# Side-chain swaps in a minibinder against a DNA-binding protein

The target is a DNA-binding protein.

Target sequence: MAEIISSVTPWSDISMKSYQWLDECLQKQPSTEKEFQSAWQAYKYLICGKMYAYIGIDDRNGRPIITLKLEPAFSDMLRSKYEDIVPGYYMNKLHWSTVYLDGNVPQDVLADIVYASYKLVRSSLSKKVQQEILKK

Starting minibinder: PPSPSDAELEREFDRLIERFRSSPGYRNESIQVGLRILKRLAERAIREGASPAEVRRLFDAARRLAQQ

Predicted structure:
Amino acid sequence: MAEIISSVTPWSDISMKSYQWLDECLQKQPSTEKEFQSAWQAYKYLICGKMYAYIGIDDRNGRPIITLKLEPAFSDMLRSKYEDIVPGYYMNKLHWSTVYLDGNVPQDVLADIVYASYKLVRSSLSKKVQQEILKK
Amino acid sequence: PPSPSDAELEREFDRLIERFRSSPGYRNESIQVGLRILKRLAERAIREGASPAEVRRLFDAARRLAQQ
């Protein structure tokens, strides 16, 4: 059988089955919008136009990832504890960290990281906008 | 030293968080979230049988985060 298979594993084939729980975790954060970025082959998760995370494939090794914005001191501790958490490769390494989703980071820890990332970027919004988000 | 109980760990983190409230960084909500997550990571480490040294490293990381 000669099916043309891209040398790049499409995120949609993996994310729809293996990481639906994570997608749901992200989309439950108030006012989160999900957007596919074709140039990255990744799903971006934003609040009020500001991206706080994306899910895709690390094109250097083919592994599934989520990359998130985090407080630098907090992410430094995460990376020292978990070998599957590394600095973001294509993003500002001070503020962005990558979690390999096929590794050993526990699911509840990853959910905490999602929440920390969401809160960091939400806190950068004006107080009025934050109040509007929290009104249900 | 022996592994602290969950209750002792909770009191240590609560005392740390209270002292953080008097620091220049108190209004930083992302630091507050980070402190709560580090507390949960320490509780997890205790449940998994981590050494006292590992639990102390997590608490020390929380201290450093709180001192920003």
């Amino acid at each position: 059988m000669a099916e043309i298979i891209s040398s790049v594993t499409p995120w949609s084939d993996i994310s729809m089955k293996s990481y639906q729980w994570l997608d749901e975790c992200l989309q439950k954060q108030p006012s989160t919008e999900k957007e596919f970025q074709s140039a990255w082959q990744a799903y971006k998760y934003l609040i009020c136009g500001k991206m706080y995370a994306y899910i895709g494939i690390d094109d250097r090794n083919g592994r599934p990832i989520i990359t998130l914005k985090l407080e630098p001191a907090f992410s430094d501790m995460l990376r020292s504890k978990y070998e599957d958490i590394v600095p973001g490769y294509y993003m500002n390494k001070l503020h962005w960290s990558t979690v390999y989703l096929d590794g050993n980071v526990p699911q509840d820890v990853l959910a905490d990281i999602v929440y920390a990332s969401y809160k960091l970027v939400r806190s950068s919004l004006s107080k009025k906008v934050q109040q509007e988000i929290l009104k249900k | 030293p022996p592994s602290p109980s969950d209750a002792e760990l909770e009191r240590e983190f609560d005392r740390l968080i209270e002292r953080f409230r008097s620091s220049p960084g108190y209004r930083n909500e992302s630091i507050q979230v980070g402190l709560r997550i580090l507390k949960r990571l320490a509780e997890r480490a205790i449940r998994e049988g981590a050494s006292p040294a590992e639990v102390r490293r997590l608490f020390d990381a929380a201290r450093r985060l709180a001192q920003q």

All the structures and binding effects described here are computer predictions, with no laboratory measurement behind them.

## Step 1: Leu58Met

Swapping Leu58 for methionine, in the binder's third helix, makes predicted binding stronger than in the starting design. The leucine rests against the target's Met77, and the methionine keeps that contact. Nearby, binder Leu65 picks up a contact with the target's Glu71.

Both side chains are hydrophobic, but methionine is unbranched and more flexible, so it may settle more comfortably against the same partner. This variant becomes the working design.

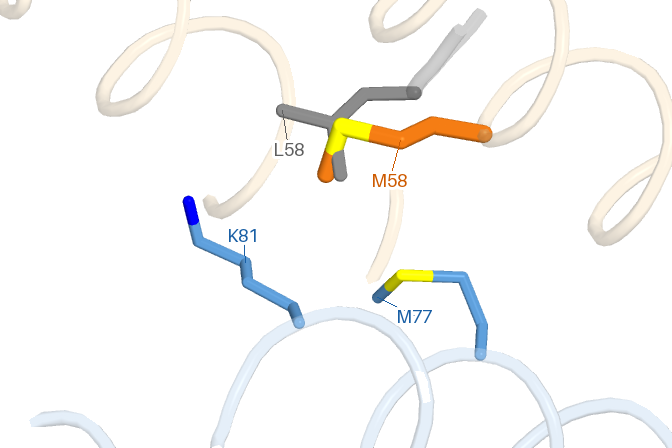
Leu58Met beside the target's Met77 and Lys81, with the old side chain in gray, the new one in orange and target residues in blue. The close-ups each come from a single predicted structure, whose polar contacts are dashed; the discussion ignores those that don't recur across predictions.

## Step 2: Ala45Tyr

With Ala45Tyr in the binder's second helix, predicted binding is weaker than in the working design. The alanine only grazes the target's Lys81, whereas the tyrosine lies against both Lys81 and Met77.

The added contact does not explain the loss. One possibility is that the bulky ring crowds a patch already served by binder Met58 and by Glu54, which pairs with the target's Lys81 in the starting design. Ala45 stays.

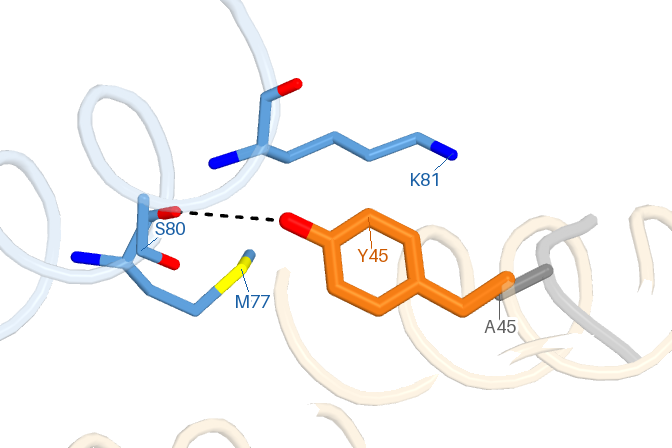
Ala45Tyr with the target's Met77, Ser80 and Lys81.

## Step 3: Gly34Arg

Gly34Arg, also in the second helix, leaves predicted binding about the same. Glycine has no side chain and hardly reaches the target's Phe74. Arginine lies against that ring and the target's Glu71, a reasonable setting for a long carbon stem with a positive tip.

The binder's other contacts with Glu71 get rearranged: Gln68 gains a hydrogen bond to it, while Ser30 loses its hydrogen bond and Leu65 loses its packing there. The gains and losses may simply cancel. The working design is unchanged.

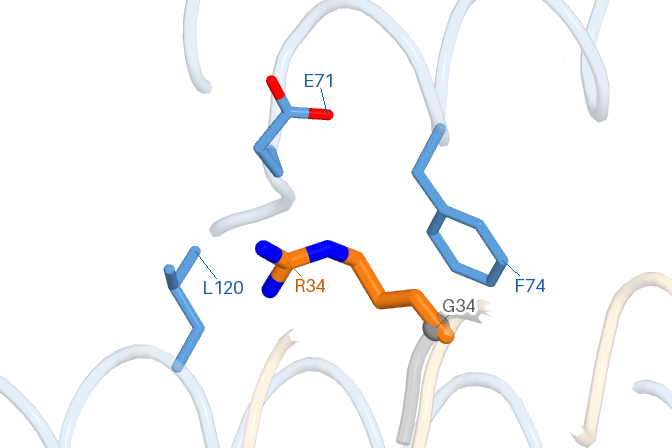
Gly34Arg with the target's Glu71, Phe74 and Leu120.

## Step 4: Ser5Ala and Gly34Arg

Predicted binding is stronger when Ser5Ala and Gly34Arg go in together. The interface changes just as in step 3: Arg34 meets the target's Glu71 and Phe74, and binder Gln68 takes over from Ser30 in hydrogen bonding to Glu71.

Since the arginine alone is neutral, the difference points to Ser5Ala, at least in this pairing. Yet position 5, in the first helix, has no lasting target contact as either residue, so the contacts offer no explanation. Alanine's preference for helices might play a part. Both swaps join the working design.

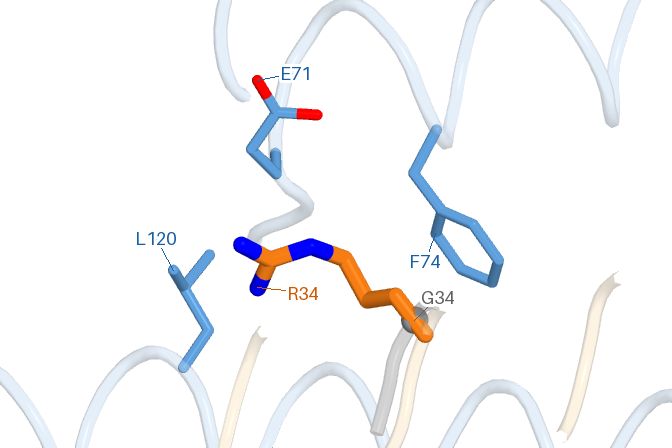
Gly34Arg, from the pair of swaps, with the target's Glu71, Phe74 and Leu120.

## Step 5: Glu29Tyr and Gln68Thr

Combining Glu29Tyr with Gln68Thr gives much weaker predicted binding, and the binder cannot be placed reliably on the target. In the working design, Glu29 in the second helix forms salt bridges with the target's Lys119 and Arg122, while Gln68 at the binder's tail hydrogen bonds to the target's Glu71.

Tyrosine lacks the negative charge that suits those basic residues, and threonine may be too short to reach as glutamine does. Either could be responsible, and neither swap is kept.

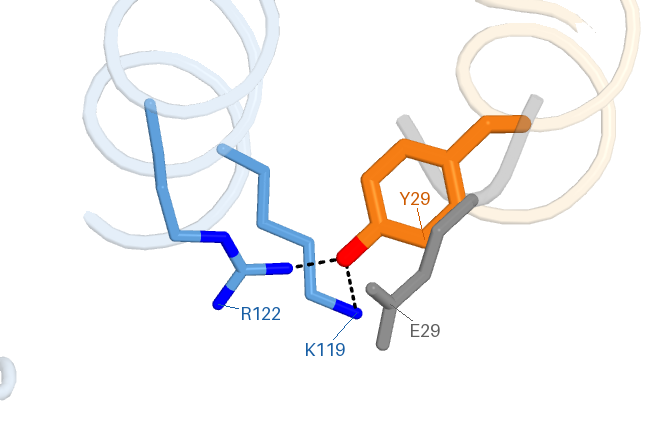
Glu29Tyr with the target's Lys119 and Arg122.

## Step 6: Gly25Ala

Gly25Ala makes predicted binding much weaker. The position sits in the loop between the binder's first and second helices, and neither residue holds a contact with the target, so the interface gives no direct reason.

Glycine can adopt backbone angles that are awkward for other residues. With the rest of the binder as it stands, alanine may alter how the loop presents the second helix, though that is a guess. The working design keeps Gly25.

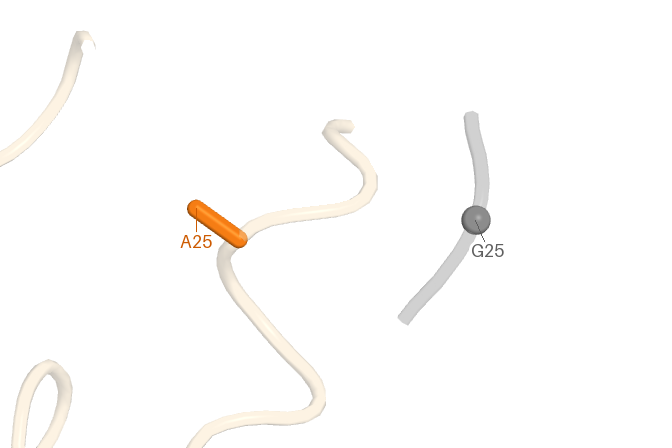
Gly25Ala, with the old binder overlaid on the new pose and no target residue near enough to draw.

## Step 7: Ala61Gln

Much weaker predicted binding follows from Ala61Gln in the third helix. The alanine sits against the target's Met77, and glutamine still touches it, but binder Leu65, a turn further along, loses its contact with the target's Phe74.

A plausible reading is that the helix lies close to the target here. A longer, polar side chain could prop it away and cost a neighbor its hydrophobic contact. Ala61 is retained.

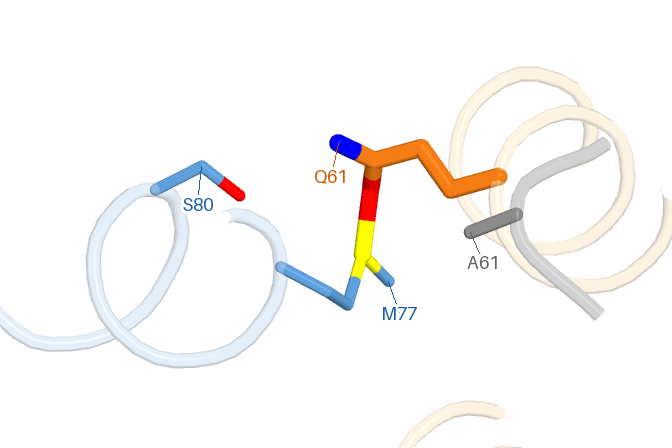
Ala61Gln with the target's Met77 and Ser80.

## Step 8: Leu38Lys

After Leu38Lys, predicted binding is much weaker, with no dependable bound arrangement. Leu38, midway along the second helix, nestles against the target's Phe74 and Met77.

Those are nonpolar partners, well matched to leucine. Lysine brings a charged group that needs water or an acidic partner, and shielding it against this patch is probably costly. The swap is dropped.

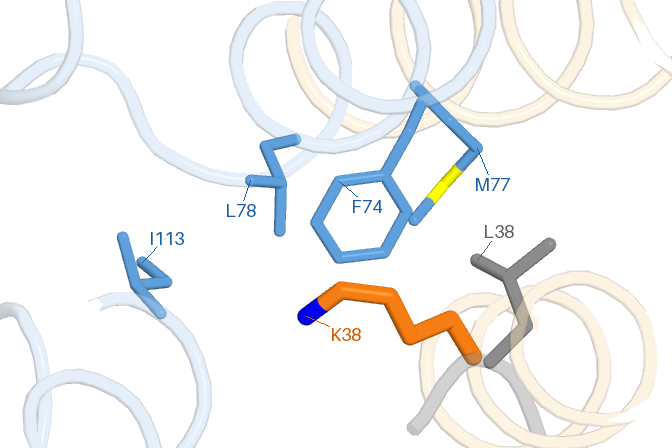
Leu38Lys, overlaid on the earlier design's pose, with the target's Phe74, Met77, Leu78 and Ile113.

## Step 9: Glu29Asp and Leu41Phe

The pair Glu29Asp and Leu41Phe leaves predicted binding much weaker and the binder's placement uncertain. Beforehand, Glu29 bridges to the target's Lys119 and Arg122, and Leu41, in the same helix, contacts the target's Tyr82 and Val109.

Both swaps look conservative, but both change shape. Aspartate keeps the charge with a shorter reach, and phenylalanine stays hydrophobic with a larger, rigid ring. The cause could be overstretched salt bridges, crowding or both. Neither swap goes forward.

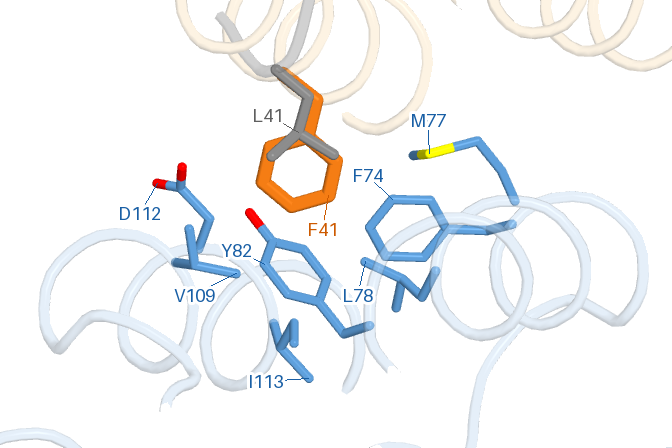
Leu41Phe among target residues including Phe74, Met77, Leu78, Tyr82 and Val109.

## Step 10: Leu65Ile

Leu65Ile, near the end of the third helix, gives stronger predicted binding. The leucine touches the target's Phe74, and the isoleucine reaches both Phe74 and Ala73.

These side chains are the same size and differ in where they branch. Branching closer to the backbone seems to fit this patch better, without adding bulk or polarity. Ile65 enters the working design.

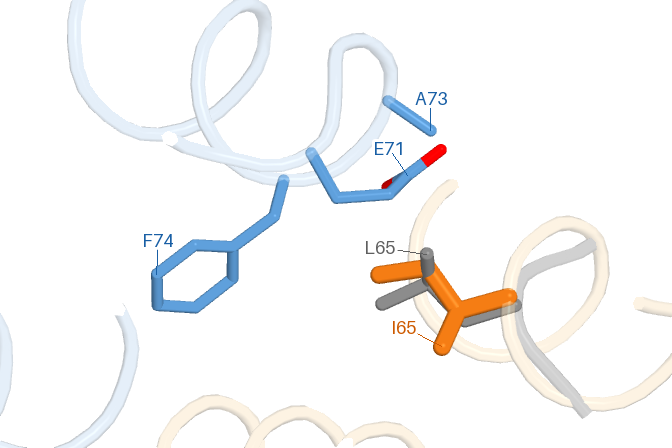
Leu65Ile with the target's Glu71, Ala73 and Phe74.

## Step 11: Glu48Leu

Predicted binding becomes much weaker with Glu48Leu, and no convincing complex emerges. Glu48, at the end of the second helix, only brushes the target's Lys81, which is too little contact to account for such a drop.

The negative charge may still help near that lysine, or it may stabilize the binder itself. Leucine could offer neither kind of electrostatic help. Glu48 remains.

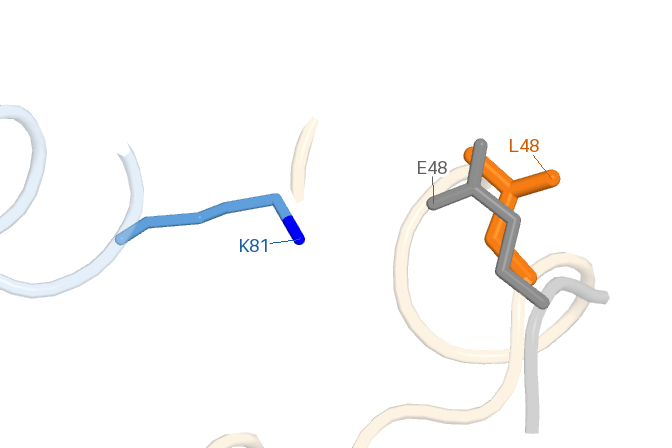
Glu48Leu, overlaid on the earlier design's pose, with the target's Lys81.

## Step 12: Ile17Leu, Gly25Ala and Phe59Leu

Together, Ile17Leu, Gly25Ala and Phe59Leu make predicted binding stronger. They sit in the first helix, the following loop and the third helix, respectively. None has a persistent target contact before or after, so any explanation is indirect, perhaps a change in how the binder's helices fit together.

Gly25Ala is the same swap that makes predicted binding much weaker in step 6. Here it has different company, including Ile65, so its effect appears to depend on the surrounding sequence. No single swap can take the credit, and all three are carried into the working design.

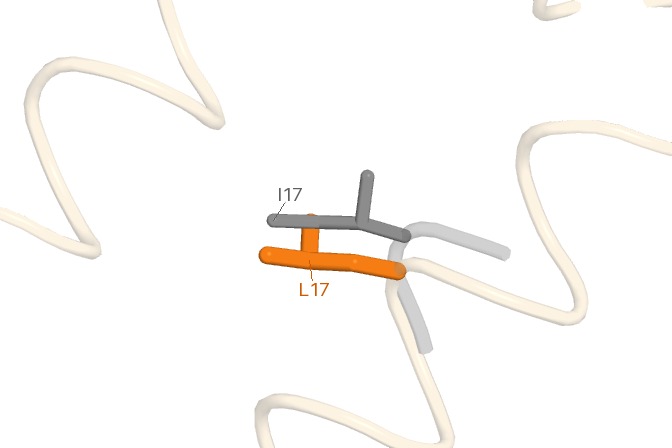
Ile17Leu, with no target residue close enough to be drawn.

## Step 13: Arg34Glu and Leu41Val

With Arg34Glu and Leu41Val, predicted binding is much weaker. Glu34 still lies against the target's Glu71 and Phe74, as the arginine does, but now puts a negative charge close to the negative Glu71. Meanwhile, Val41 loses the leucine's contact with the target's Val109 and only skims Met77, Lys81 and Tyr82.

Charge repulsion and an underfilled hydrophobic site are both likely penalties, though their shares cannot be separated. Arg34 and Leu41 stay.

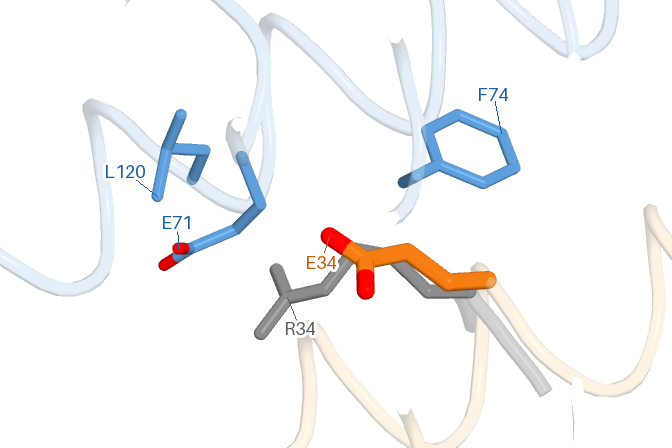
Arg34Glu with the target's Glu71, Phe74 and Leu120.

## Step 14: Arg27Ser, Ser30Glu and Arg34Ser

The combination of Arg27Ser, Ser30Glu and Arg34Ser yields much weaker predicted binding, without a trustworthy docked position. In the working design, Arg27 in the loop has no regular target contact, Ser30 touches the target's Lys119, and Arg34 covers its Glu71 and Phe74.

Serine at 34 would give up most of that coverage. Glutamate at 30 might seem suited to Lys119, but this position has also been within reach of the acidic Glu71. All three swaps shift the local charge in the negative direction, which may be the trouble. None is adopted.

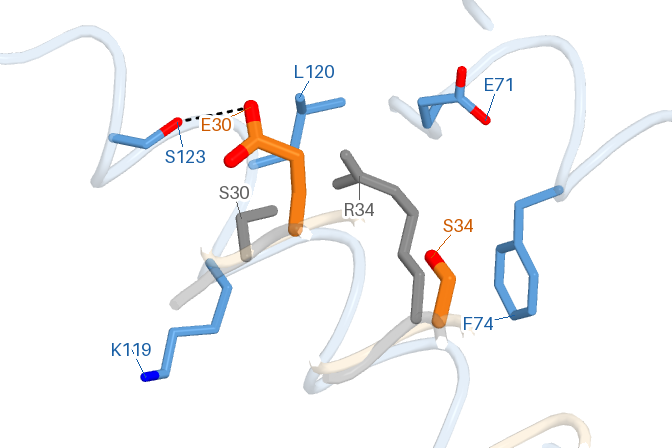
Ser30Glu and Arg34Ser with the target's Glu71, Phe74, Lys119, Leu120 and Ser123.

## Step 15: Glu29Val and Arg40Leu

Glu29Val plus Arg40Leu results in much weaker predicted binding, and the model cannot settle on a placement. Glu29 lies along the target's Lys119 and pairs with both it and Arg122. Arg40, further along the second helix, forms a salt bridge with the target's Asp112.

Hydrophobic replacements can make none of these charge pairs, which probably explains the loss. Every replacement of Glu29 has come with another swap, so its individual importance remains an inference. The working design keeps both charged residues.

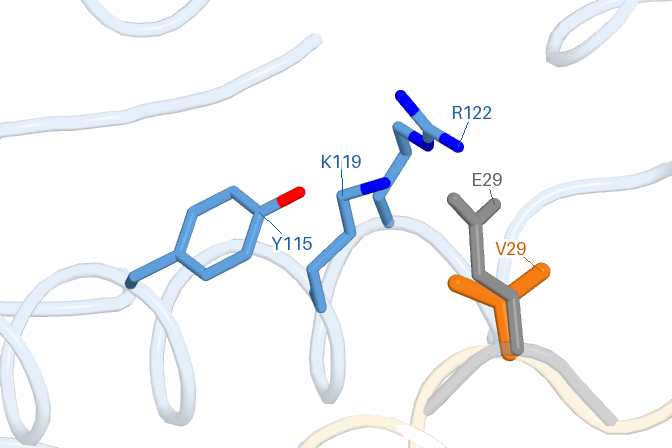
Glu29Val, overlaid on the earlier design's pose, with the target's Tyr115, Lys119 and Arg122.

## Step 16: Leu38Asn

For Leu38Asn, predicted binding is much weaker, and the binder has no well-defined position on the target. The swap removes the leucine that rests on the target's Phe74 and Met77.

Asparagine is uncharged and roughly leucine-shaped, but polar and less favorable in a helix. Taken with the lysine in step 8, this suggests that the site needs a nonpolar side chain and that avoiding charge is not enough. Leu38 stays.

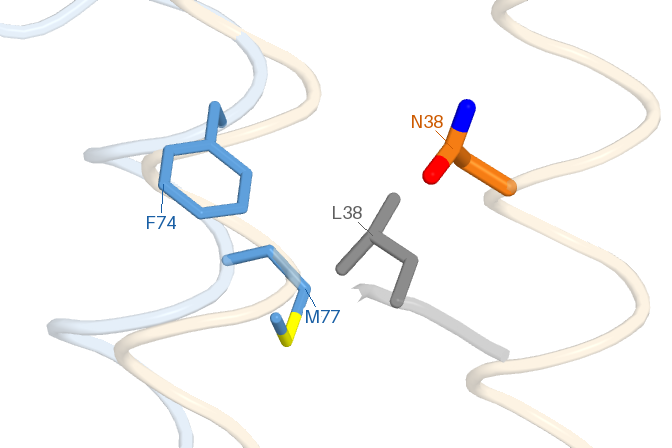
Leu38Asn, overlaid on the earlier design's pose, with the target's Phe74 and Met77.

## Step 17: Arg34Lys, Ala61Asn and Ile65Val

Making Arg34Lys, Ala61Asn and Ile65Val at once gives much weaker predicted binding and no reliable complex. The original residues serve neighboring parts of the target: Arg34 meets Glu71 and Phe74, Ala61 meets Met77, and Ile65 meets Ala73 and Phe74.

Lysine keeps the charge but lacks arginine's flat tip, and valine has less reach than isoleucine. Asparagine puts a larger polar group at 61, echoing the glutamine in step 7. That makes it a suspect, but this step does not isolate it. All three are discarded.

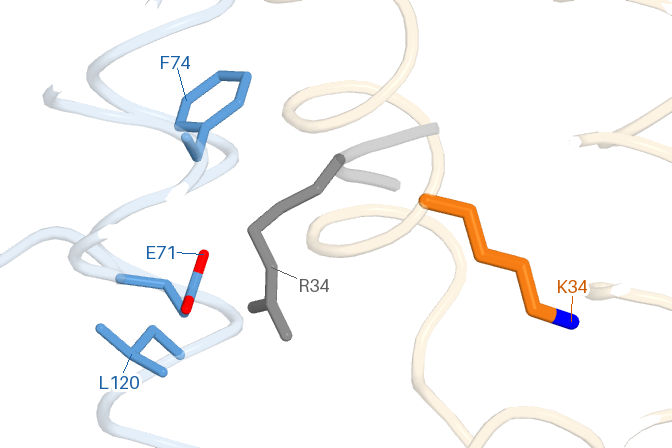
Arg34Lys, overlaid on the earlier design's pose, with the target's Glu71, Phe74 and Leu120.

## The overall best design

The working design from step 12 is the best overall, carrying Ser5Ala, Ile17Leu, Gly25Ala, Gly34Arg, Leu58Met, Phe59Leu and Leu65Ile. Its predicted binding is much stronger than that of the starting design, and its interface is modelled with confidence.

Final sequence: PPSPADAELEREFDRLLERFRSSPAYRNESIQVRLRILKRLAERAIREGASPAEVRRMLDAARRIAQQ

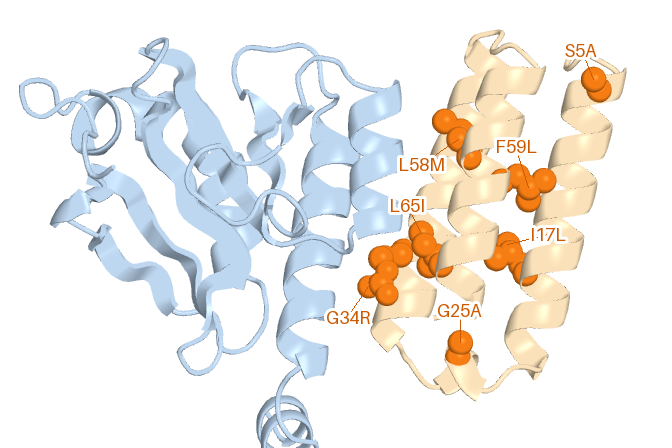
The whole final complex, with the target in pale blue, the binder in pale orange and side chains that differ from the start as orange spheres.

## What this target wants from a binder

The predictions favor a close hydrophobic fit around the target's Phe74 and Met77, supplied by the binder's second and third helices. That means nonpolar Leu38, flexible Met58, small Ala61 and branched Ile65. Binder Leu41 extends the packing to the target's Val109. Val33 and Ile37, never varied here, carry it toward the target's Tyr115 and Ala116.

Around this patch, the predictions favor matched charges. Binder Glu29 pairs with the target's Lys119 and Arg122, and Glu54 with its Lys81, while binder Arg40 and Arg44 pair with the target's Asp112 and Asp108, respectively. The pairs at 44 and 54 are seen in the structures but never tested by a swap. The target's Glu71 accommodates binder Arg34 and a hydrogen bond from Gln68.

The clearest things to avoid, according to the predictions, are polar or charged residues at binder position 38, a larger polar residue at 61, a bulky ring at 45 and a hydrophobic replacement for Glu48. Combined swaps also caution against an acid at 34, resizing Leu41 and disturbing the salt bridges at 29 and 40. Positions away from the interface can help too, but the predictions favor them in particular combinations, so judge each in the sequence it will actually sit in.